The target, an archaeal NusA-like transcription elongation factor: MEEIRMMNAVQQLTRVMPKDCIIEENLVSFLIPSKLMGKAIGKKAVNIKELENSLKKRVEFVAEYEKAEDVFANALEVNYLSSKKTDSKIVLNLNSISKAKVMKNNSRMKRVKELIKRNYGAELVIK

The starting design, a minibinder of 94 residues: QRFRLDVNLSVEEAEALLDIVEEAARGEGEGRADRRLERFYEEAGFSEAKRRDIRQFLLRFYNAAFQGDPEPTPEGRRRFERASRRLREQVRRQ

A model of the two together, with the target as the first chain:
Amino acid sequence: MEEIRMMNAVQQLTRVMPKDCIIEENLVSFLIPSKLMGKAIGKKAVNIKELENSLKKRVEFVAEYEKAEDVFANALEVNYLSSKKTDSKIVLNLNSISKAKVMKNNSRMKRVKELIKRNYGAELVIK
Amino acid sequence: QRFRLDVNLSVEEAEALLDIVEEAARGEGEGRADRRLERFYEEAGFSEAKRRDIRQFLLRFYNAAFQGDPEPTPEGRRRFERASRRLREQVRRQ
């Protein structure tokens, strides 16, 4: 129920309904429809700042896209060379620069992979 | 107008879910309610899609009870409990 309470706080402050969230000790990450990211963030990030004050945690927004690959690429600020899809796996091929960038953001990568598992039914793997 | 459980659940599953929801509404530790919810999903064998449907239902239900408050209020908890009882009665009549 903590997840539901956190998502309700976002909806009430921003009028954007989150799809999901991942709660950590000092951070909460929300999956937000990409078309509504600007509304959720607010002018000069006012909504994020108010949420952080209210929730007593850092706030991260992850943009939802139709393809899980695009959720990952956008959230980690990388491009992928290719993707291969099987029943329950998505294998992303990244160049070495993009791999290094992802590895520098290991905690964010793990949260984004969990959101993808929960919302797309797929395990995303980096090759 | 009236809140409905619009996820496909058996009567037993719906009552188990509502038991967890009522525990959370009493404010007796969201961590315990969250662990019960995870166990409920695992024991029922719910797909990720069904878990998403339940999550969206709970969000709508929570939002209706707490009406814009970022934290639960005593009045919101009472509304939540009353709505939960009505929903349980509807489920049992099916």

The site centred on the target's N-terminal helix, where hydrophobic Ile4, Met7, Ala9 and Leu13 lay among polar Glu2, Arg5, Asn8 and Gln12. Beside it were a loop and strand running from Met17 to Asp20, and the end of another helix, from Lys117 to Gly121. All structures and binding outcomes here came from computation, and none was measured.

## Candidate 1: Leu59Ile

Leu59Ile, in the binder's third helix, was predicted to weaken binding relative to the starting design, which remained the parent, the design on which the next substitution was made. Neither sequence could be placed reliably on the target, so no contacts explained the result. Isoleucine branches next to the backbone and generally suits a helix less well than leucine, which may have contributed.

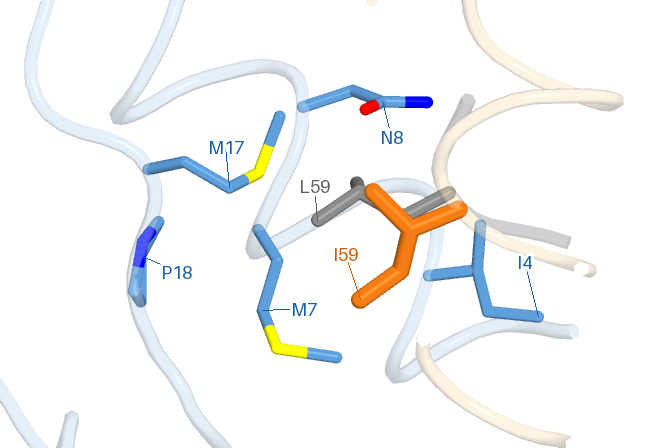
Leu59Ile, with the old side chain in gray, the new one in orange, and target residues Ile4, Met7, Asn8, Met17 and Pro18 in blue. Only one of the repeated predictions is pictured each time, with dashes for its possible hydrogen bonds; the text counts only contacts that most of the models share.

## Candidate 2: Asp34Arg

Asp34Arg underperformed the parent in silico and was dropped. It replaced a short acidic side chain in the binder's second helix with a long basic one. With the binding mode uncertain both before and after, the loss could not be assigned to either charge or size.

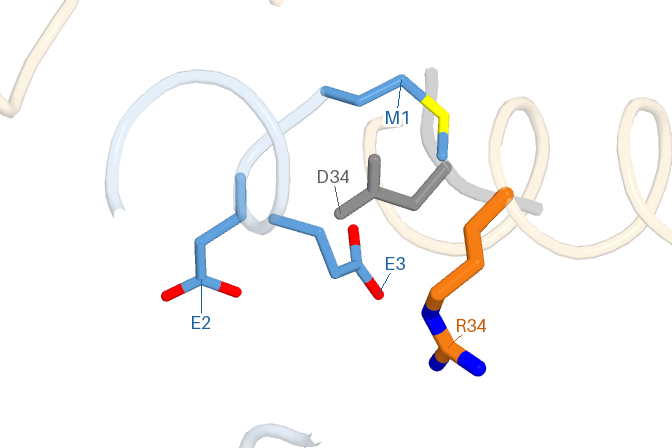
Asp34Arg beside target residues Met1, Glu2 and Glu3.

## Candidate 3: Pro72Trp

Pro72Trp left predicted affinity about the same and was not kept. Exchanging a rigid proline in a binder loop for a large aromatic residue still gave no well-defined complex.

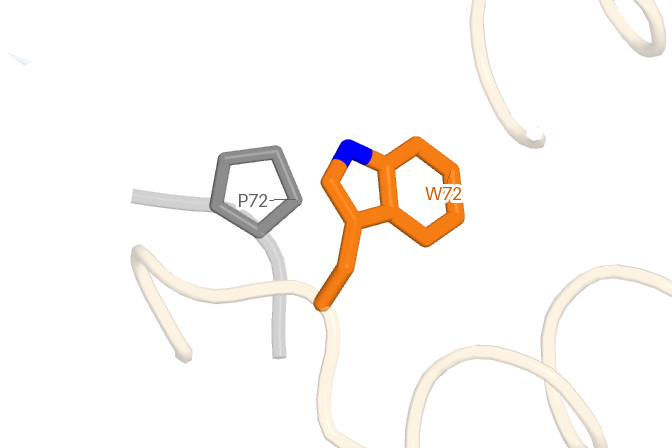
Pro72Trp, with the old binder laid onto the new pose and no target residue near enough to draw.

## Candidate 4: Glu48Tyr

Glu48Tyr was expected to enhance affinity, and this candidate became the parent. For the first time the binder took up a well-defined position, with Tyr48, in its third helix, lying against target Lys117, Arg118 and Gly121. Glutamate might seem the natural partner for such a basic patch, but lysine and arginine also have long hydrocarbon stems, and glycine leaves the backbone exposed. The flat ring probably made better use of those surfaces.

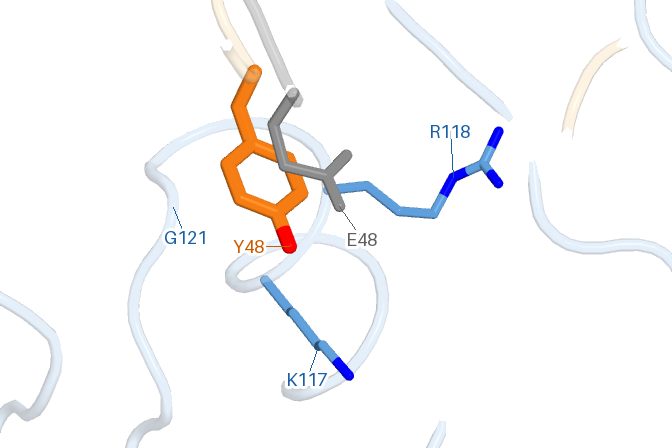
Glu48Tyr with target residues Lys117, Arg118 and Gly121.

## Candidate 5: Leu58Tyr

Leu58Tyr was predicted to weaken binding sharply and was discarded. In the parent, Leu58 of the third helix rested on target Ile4, whereas the tyrosine variant could no longer be positioned with confidence. The likely reading was that this aliphatic contact had little room for a longer, rigid ring with a polar tip.

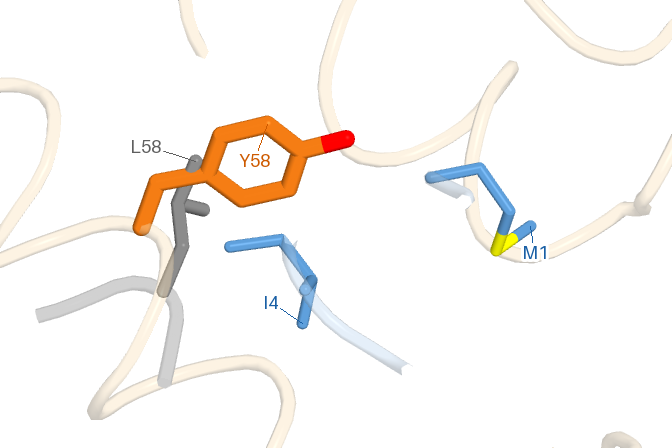
Leu58Tyr near target residues Met1 and Ile4.

## Candidate 6: Asp34Ser

Asp34Ser performed on a par with the parent in silico and was not carried forward. The binder's Asp34 had packed against target Met1 and Glu2 and hydrogen bonded to their backbone, while sitting near the negative charges of Glu2 and Glu3. Serine kept only the bond to Met1, and elsewhere binder Asn63 lost its bond to target Gln12. Relief of charge repulsion may have roughly offset the lost contacts.

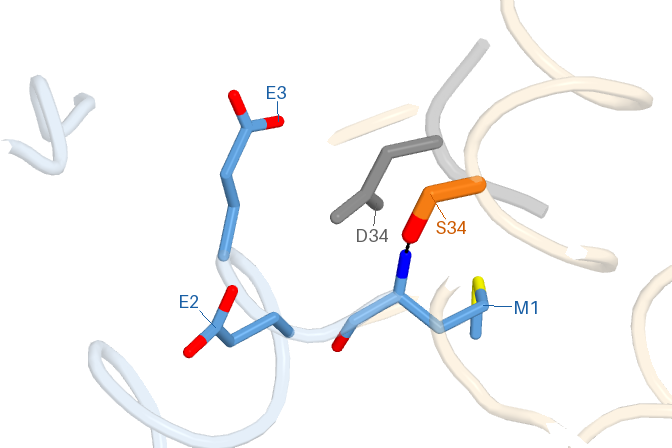
Asp34Ser at the target's N-terminal residues Met1, Glu2 and Glu3.

## Candidate 7: Tyr62Leu

Tyr62Leu was expected to reduce affinity greatly, so the parent stood. From the binder's third helix, Tyr62 had spread across Ile4, Arg5 and Asn8, a full turn of the target helix. With leucine, no dependable complex emerged. Hydrophobicity alone was apparently insufficient without the reach and broad face of the ring.

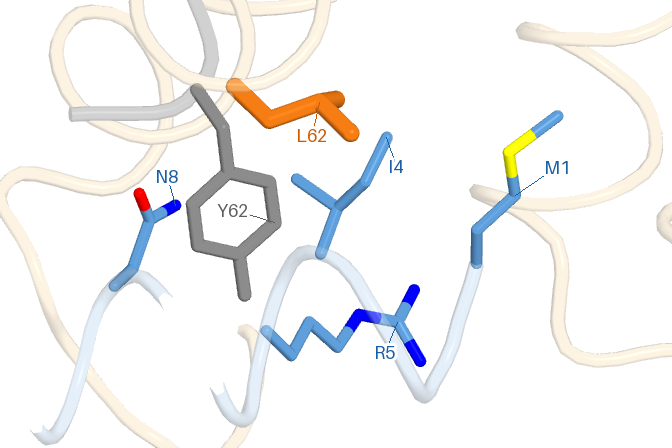
Tyr62Leu with target residues Met1, Ile4, Arg5 and Asn8.

## Candidate 8: Tyr62His

Tyr62His underperformed in silico, though less severely than the leucine, and was also set aside. The tyrosine's packing on target Ile4, Arg5 and Asn8 again gave way to an uncertain arrangement. Histidine retains a flat aromatic ring, which might account for the milder loss, but it is smaller and more polar than tyrosine.

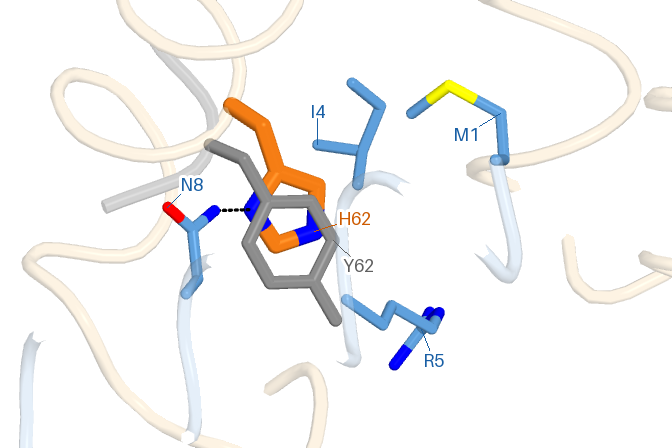
Tyr62His facing Met1, Ile4, Arg5 and Asn8 of the target.

## Candidate 9: Arg55Tyr

With Arg55Tyr, binding was predicted to weaken substantially, and the substitution was rejected. Arg55, in the binder's third helix, had lain against target Asp20 in a salt bridge and hydrogen bonded to target Asn119, despite the nearby positive charge of target Arg118. It thus tied together two segments far apart in the target's sequence. Tyrosine cannot form that salt bridge, a plausible reason why the binder lost its defined placement.

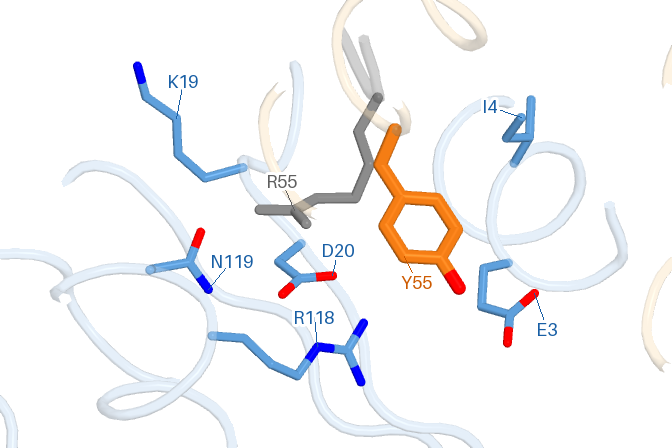
Arg55Tyr among target residues including Lys19, Asp20, Arg118 and Asn119.

## Candidate 10: Glu13Gln

Glu13Gln outperformed the parent in silico and replaced it. This position in the binder's first helix made no consistent contact with the target as either residue, and the differences appeared elsewhere. Binder Tyr48 gained packing on target Asn119 and Tyr120, binder Arg55 reached target Met7, and binder Asp34 was no longer close to target Glu3. Against that, hydrogen bonds from binder Gln56 to the backbone of target Pro18 and from binder Asn63 to target Gln12 disappeared. Removing a negative charge may have acted indirectly, but the contacts did not show how.

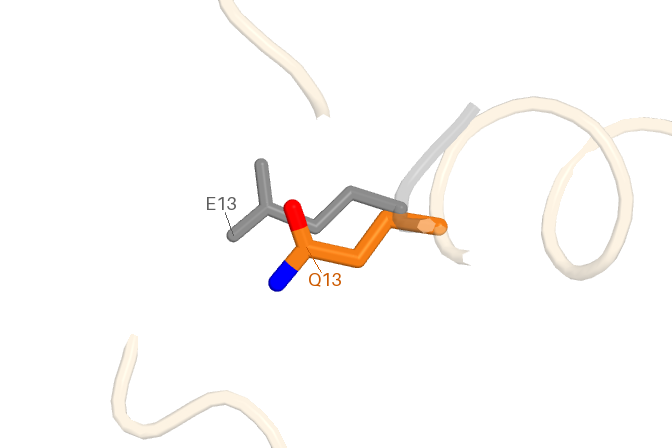
Glu13Gln, with no target residue close enough to be shown.

## Candidate 11: Glu71Arg

Glu71Arg made no appreciable difference to expected affinity, and the parent was retained. Glu71, in a binder loop, had formed a salt bridge with target Arg5, while the arginine found no lasting partner. The bridge seemed to be worth little, as is common for ion pairs that must compete with water.

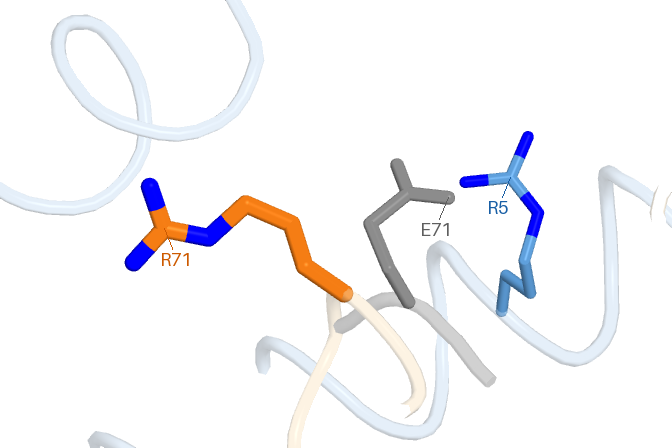
Glu71Arg and target Arg5.

## Candidate 12: Leu59Glu

Leu59Glu underperformed by a wide margin in silico and went no further. The binder's Leu59 had sat at the heart of the interface, against target Ile4, Met7, Asn8 and Met17, and the glutamate variant had no settled binding mode. Burying a carboxylate in this mostly nonpolar patch would strip it of water without supplying a countercharge. The earlier loss with isoleucine, although on a different parent, suggested that shape mattered here as well.

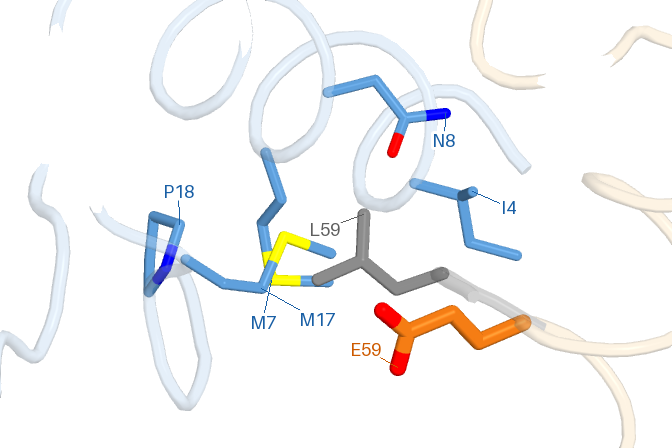
Leu59Glu with target residues Ile4, Met7, Asn8, Met17 and Pro18.

## Candidate 13: Gln67Pro

Gln67Pro was predicted to strengthen binding and joined Glu48Tyr and Glu13Gln in the parent. In the loop after the binder's third helix, both glutamine and proline only grazed target Gln12. The gains came from other binder residues: the backbone of Gly68 hydrogen bonded to target Gln12, Pro70 settled on target Ala9, and Glu30 met target Met1. Proline restricts the backbone, so it may have held the loop in a shape that fitted the target helix.

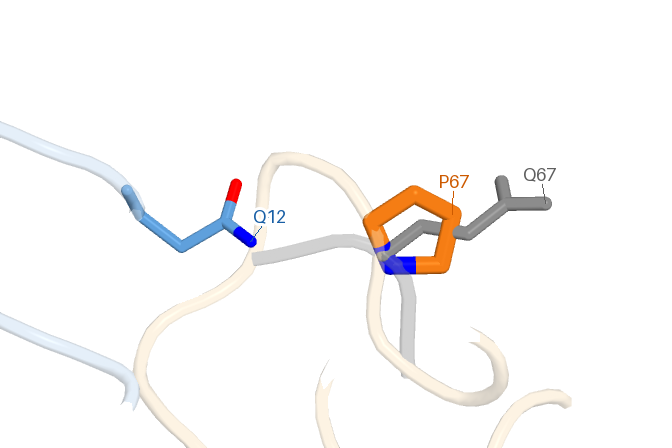
Gln67Pro next to target Gln12.

## Candidate 14: Arg55Met

Arg55Met was expected to reduce affinity markedly and was not adopted. In this parent, Arg55 packed against target Met7 and Asp20, paired with the charge of Asp20, and hydrogen bonded to target Asn119 and the backbone of Lys19. Methionine can imitate arginine's flexible stem but not its charged, hydrogen-bonding head. The complex became ill-defined, implying that the head was the important part.

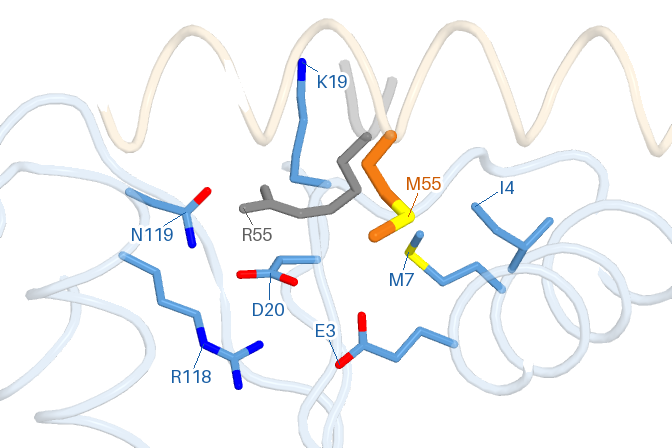
Arg55Met with nearby target residues, among them Met7, Lys19, Asp20 and Asn119.

## Candidate 15: Gln56Met

Predicted binding was essentially unchanged by Gln56Met, so the parent kept its glutamine. That residue, in the third helix, had hydrogen bonded to the backbone of target Lys19, whereas methionine leaned on target Met17 and Lys19. A polar contact appeared to have been traded for nonpolar packing of similar value.

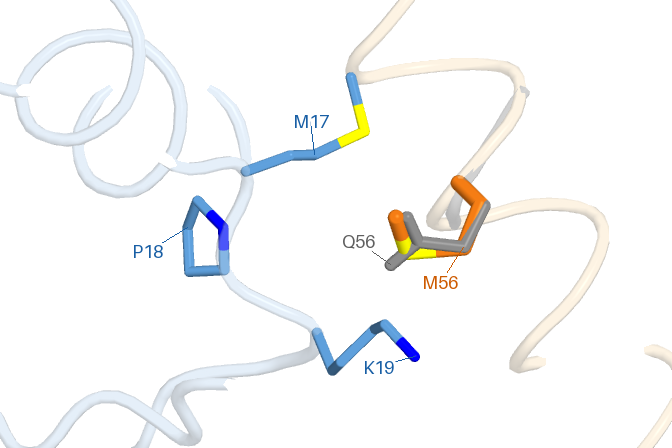
Gln56Met alongside target residues Met17, Pro18 and Lys19.

## Candidate 16: Arg52Tyr

Arg52Tyr underperformed heavily in silico and was dropped. Arg52, in the binder's third helix, had hydrogen bonded to the backbone of target Asn119, and with tyrosine the binder's position became uncertain. Backbone carbonyls exposed at the end of a helix suit a long, positively charged donor, a role that tyrosine probably could not fill. Its bulk may also have interfered.

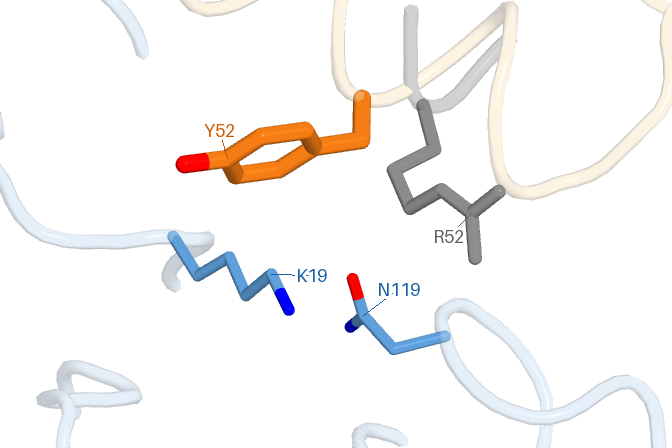
Arg52Tyr near target residues Lys19 and Asn119.

## Candidate 17: Arg55Ala

Arg55Ala was predicted to weaken binding severely, leaving the parent in place. Alanine removed the side chain that had linked target Met7, Lys19, Asp20 and Asn119, and no reliable complex remained. Aromatic, flexible nonpolar and small replacements had now all fared similarly, which pointed to the loss of arginine's charge and hydrogen bonds more than to crowding.

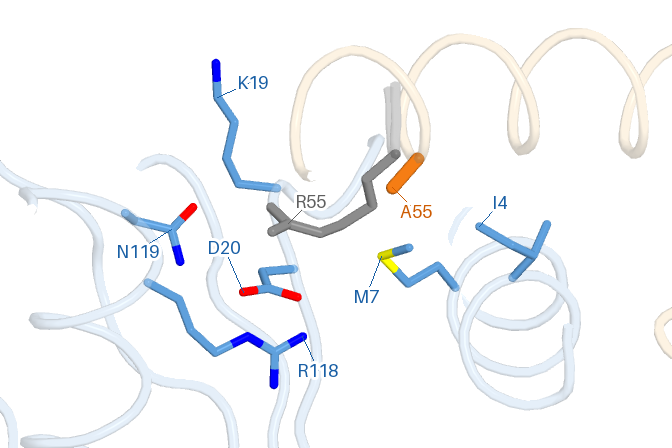
Arg55Ala with target residues Ile4, Met7, Lys19, Asp20, Arg118 and Asn119.

## Candidate 18: Asn63Ser

Asn63Ser was expected to enhance affinity greatly and was kept. At the end of the binder's third helix, serine preserved asparagine's hydrogen bond to target Asn8 and added a backbone hydrogen bond to target Gln12. The backbone of binder Phe66 also bonded to that glutamine, and binder Pro70 gained packing on target Leu13. The shorter side chain probably let the helix end and loop fit more closely against the target. The salt bridge between binder Glu71 and target Arg5 was lost, consistent with the earlier sign that it was dispensable.

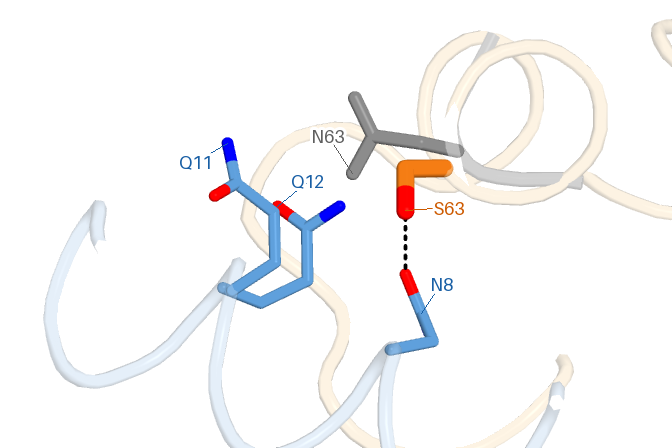
Asn63Ser with target residues Asn8, Gln11 and Gln12.

## The final design

Candidate 18, carrying Glu13Gln/Glu48Tyr/Asn63Ser/Gln67Pro, was the best overall. It far outperformed the starting design in silico, and its interface was modelled with confidence.

Its sequence: QRFRLDVNLSVEQAEALLDIVEEAARGEGEGRADRRLERFYEEAGFSYAKRRDIRQFLLRFYSAAFPGDPEPTPEGRRRFERASRRLREQVRRQ

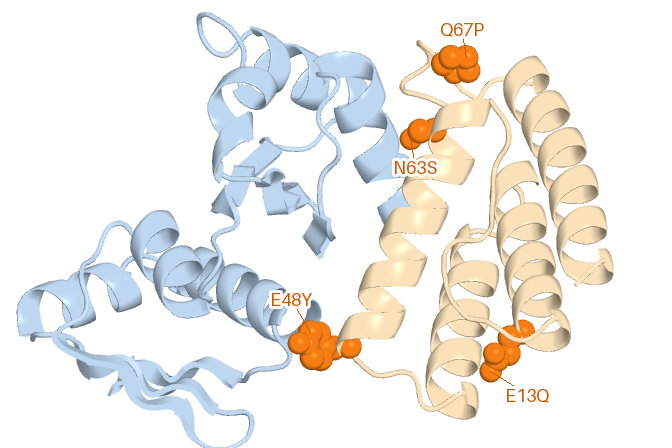
The final complex, with the target in pale blue, the binder in pale orange, and side chains that differ from the start as orange spheres.

## What this target wants from a binder

The predictions favored a binder helix with a hydrophobic centre: leucine at 58 against target Ile4, leucine at 59 against target Met7, Asn8 and Met17, and tyrosine at 62 across target Ile4, Arg5 and Asn8. Toward one end, they favored arginine at 55 to link target Asp20 and Asn119, arginine at 52 for the backbone of that asparagine, and tyrosine at 48 to cover target Asn119 to Gly121. At the other, they preferred a small polar serine at 63 and proline at 67, with the binder's backbone bonding to target Gln12 and its Pro70 resting on target Ala9 and Leu13. Away from the interface, neutral glutamine was preferred to glutamate at binder position 13.

The changes to avoid in the binder, by these predictions, were replacing either arginine, putting a negative charge or an isoleucine at 59, enlarging 58 to tyrosine, shrinking the ring at 62 or removing it, and placing arginine at 34. Serine at 34, methionine at 56 and arginine at 71 were tolerated but brought no predicted gain.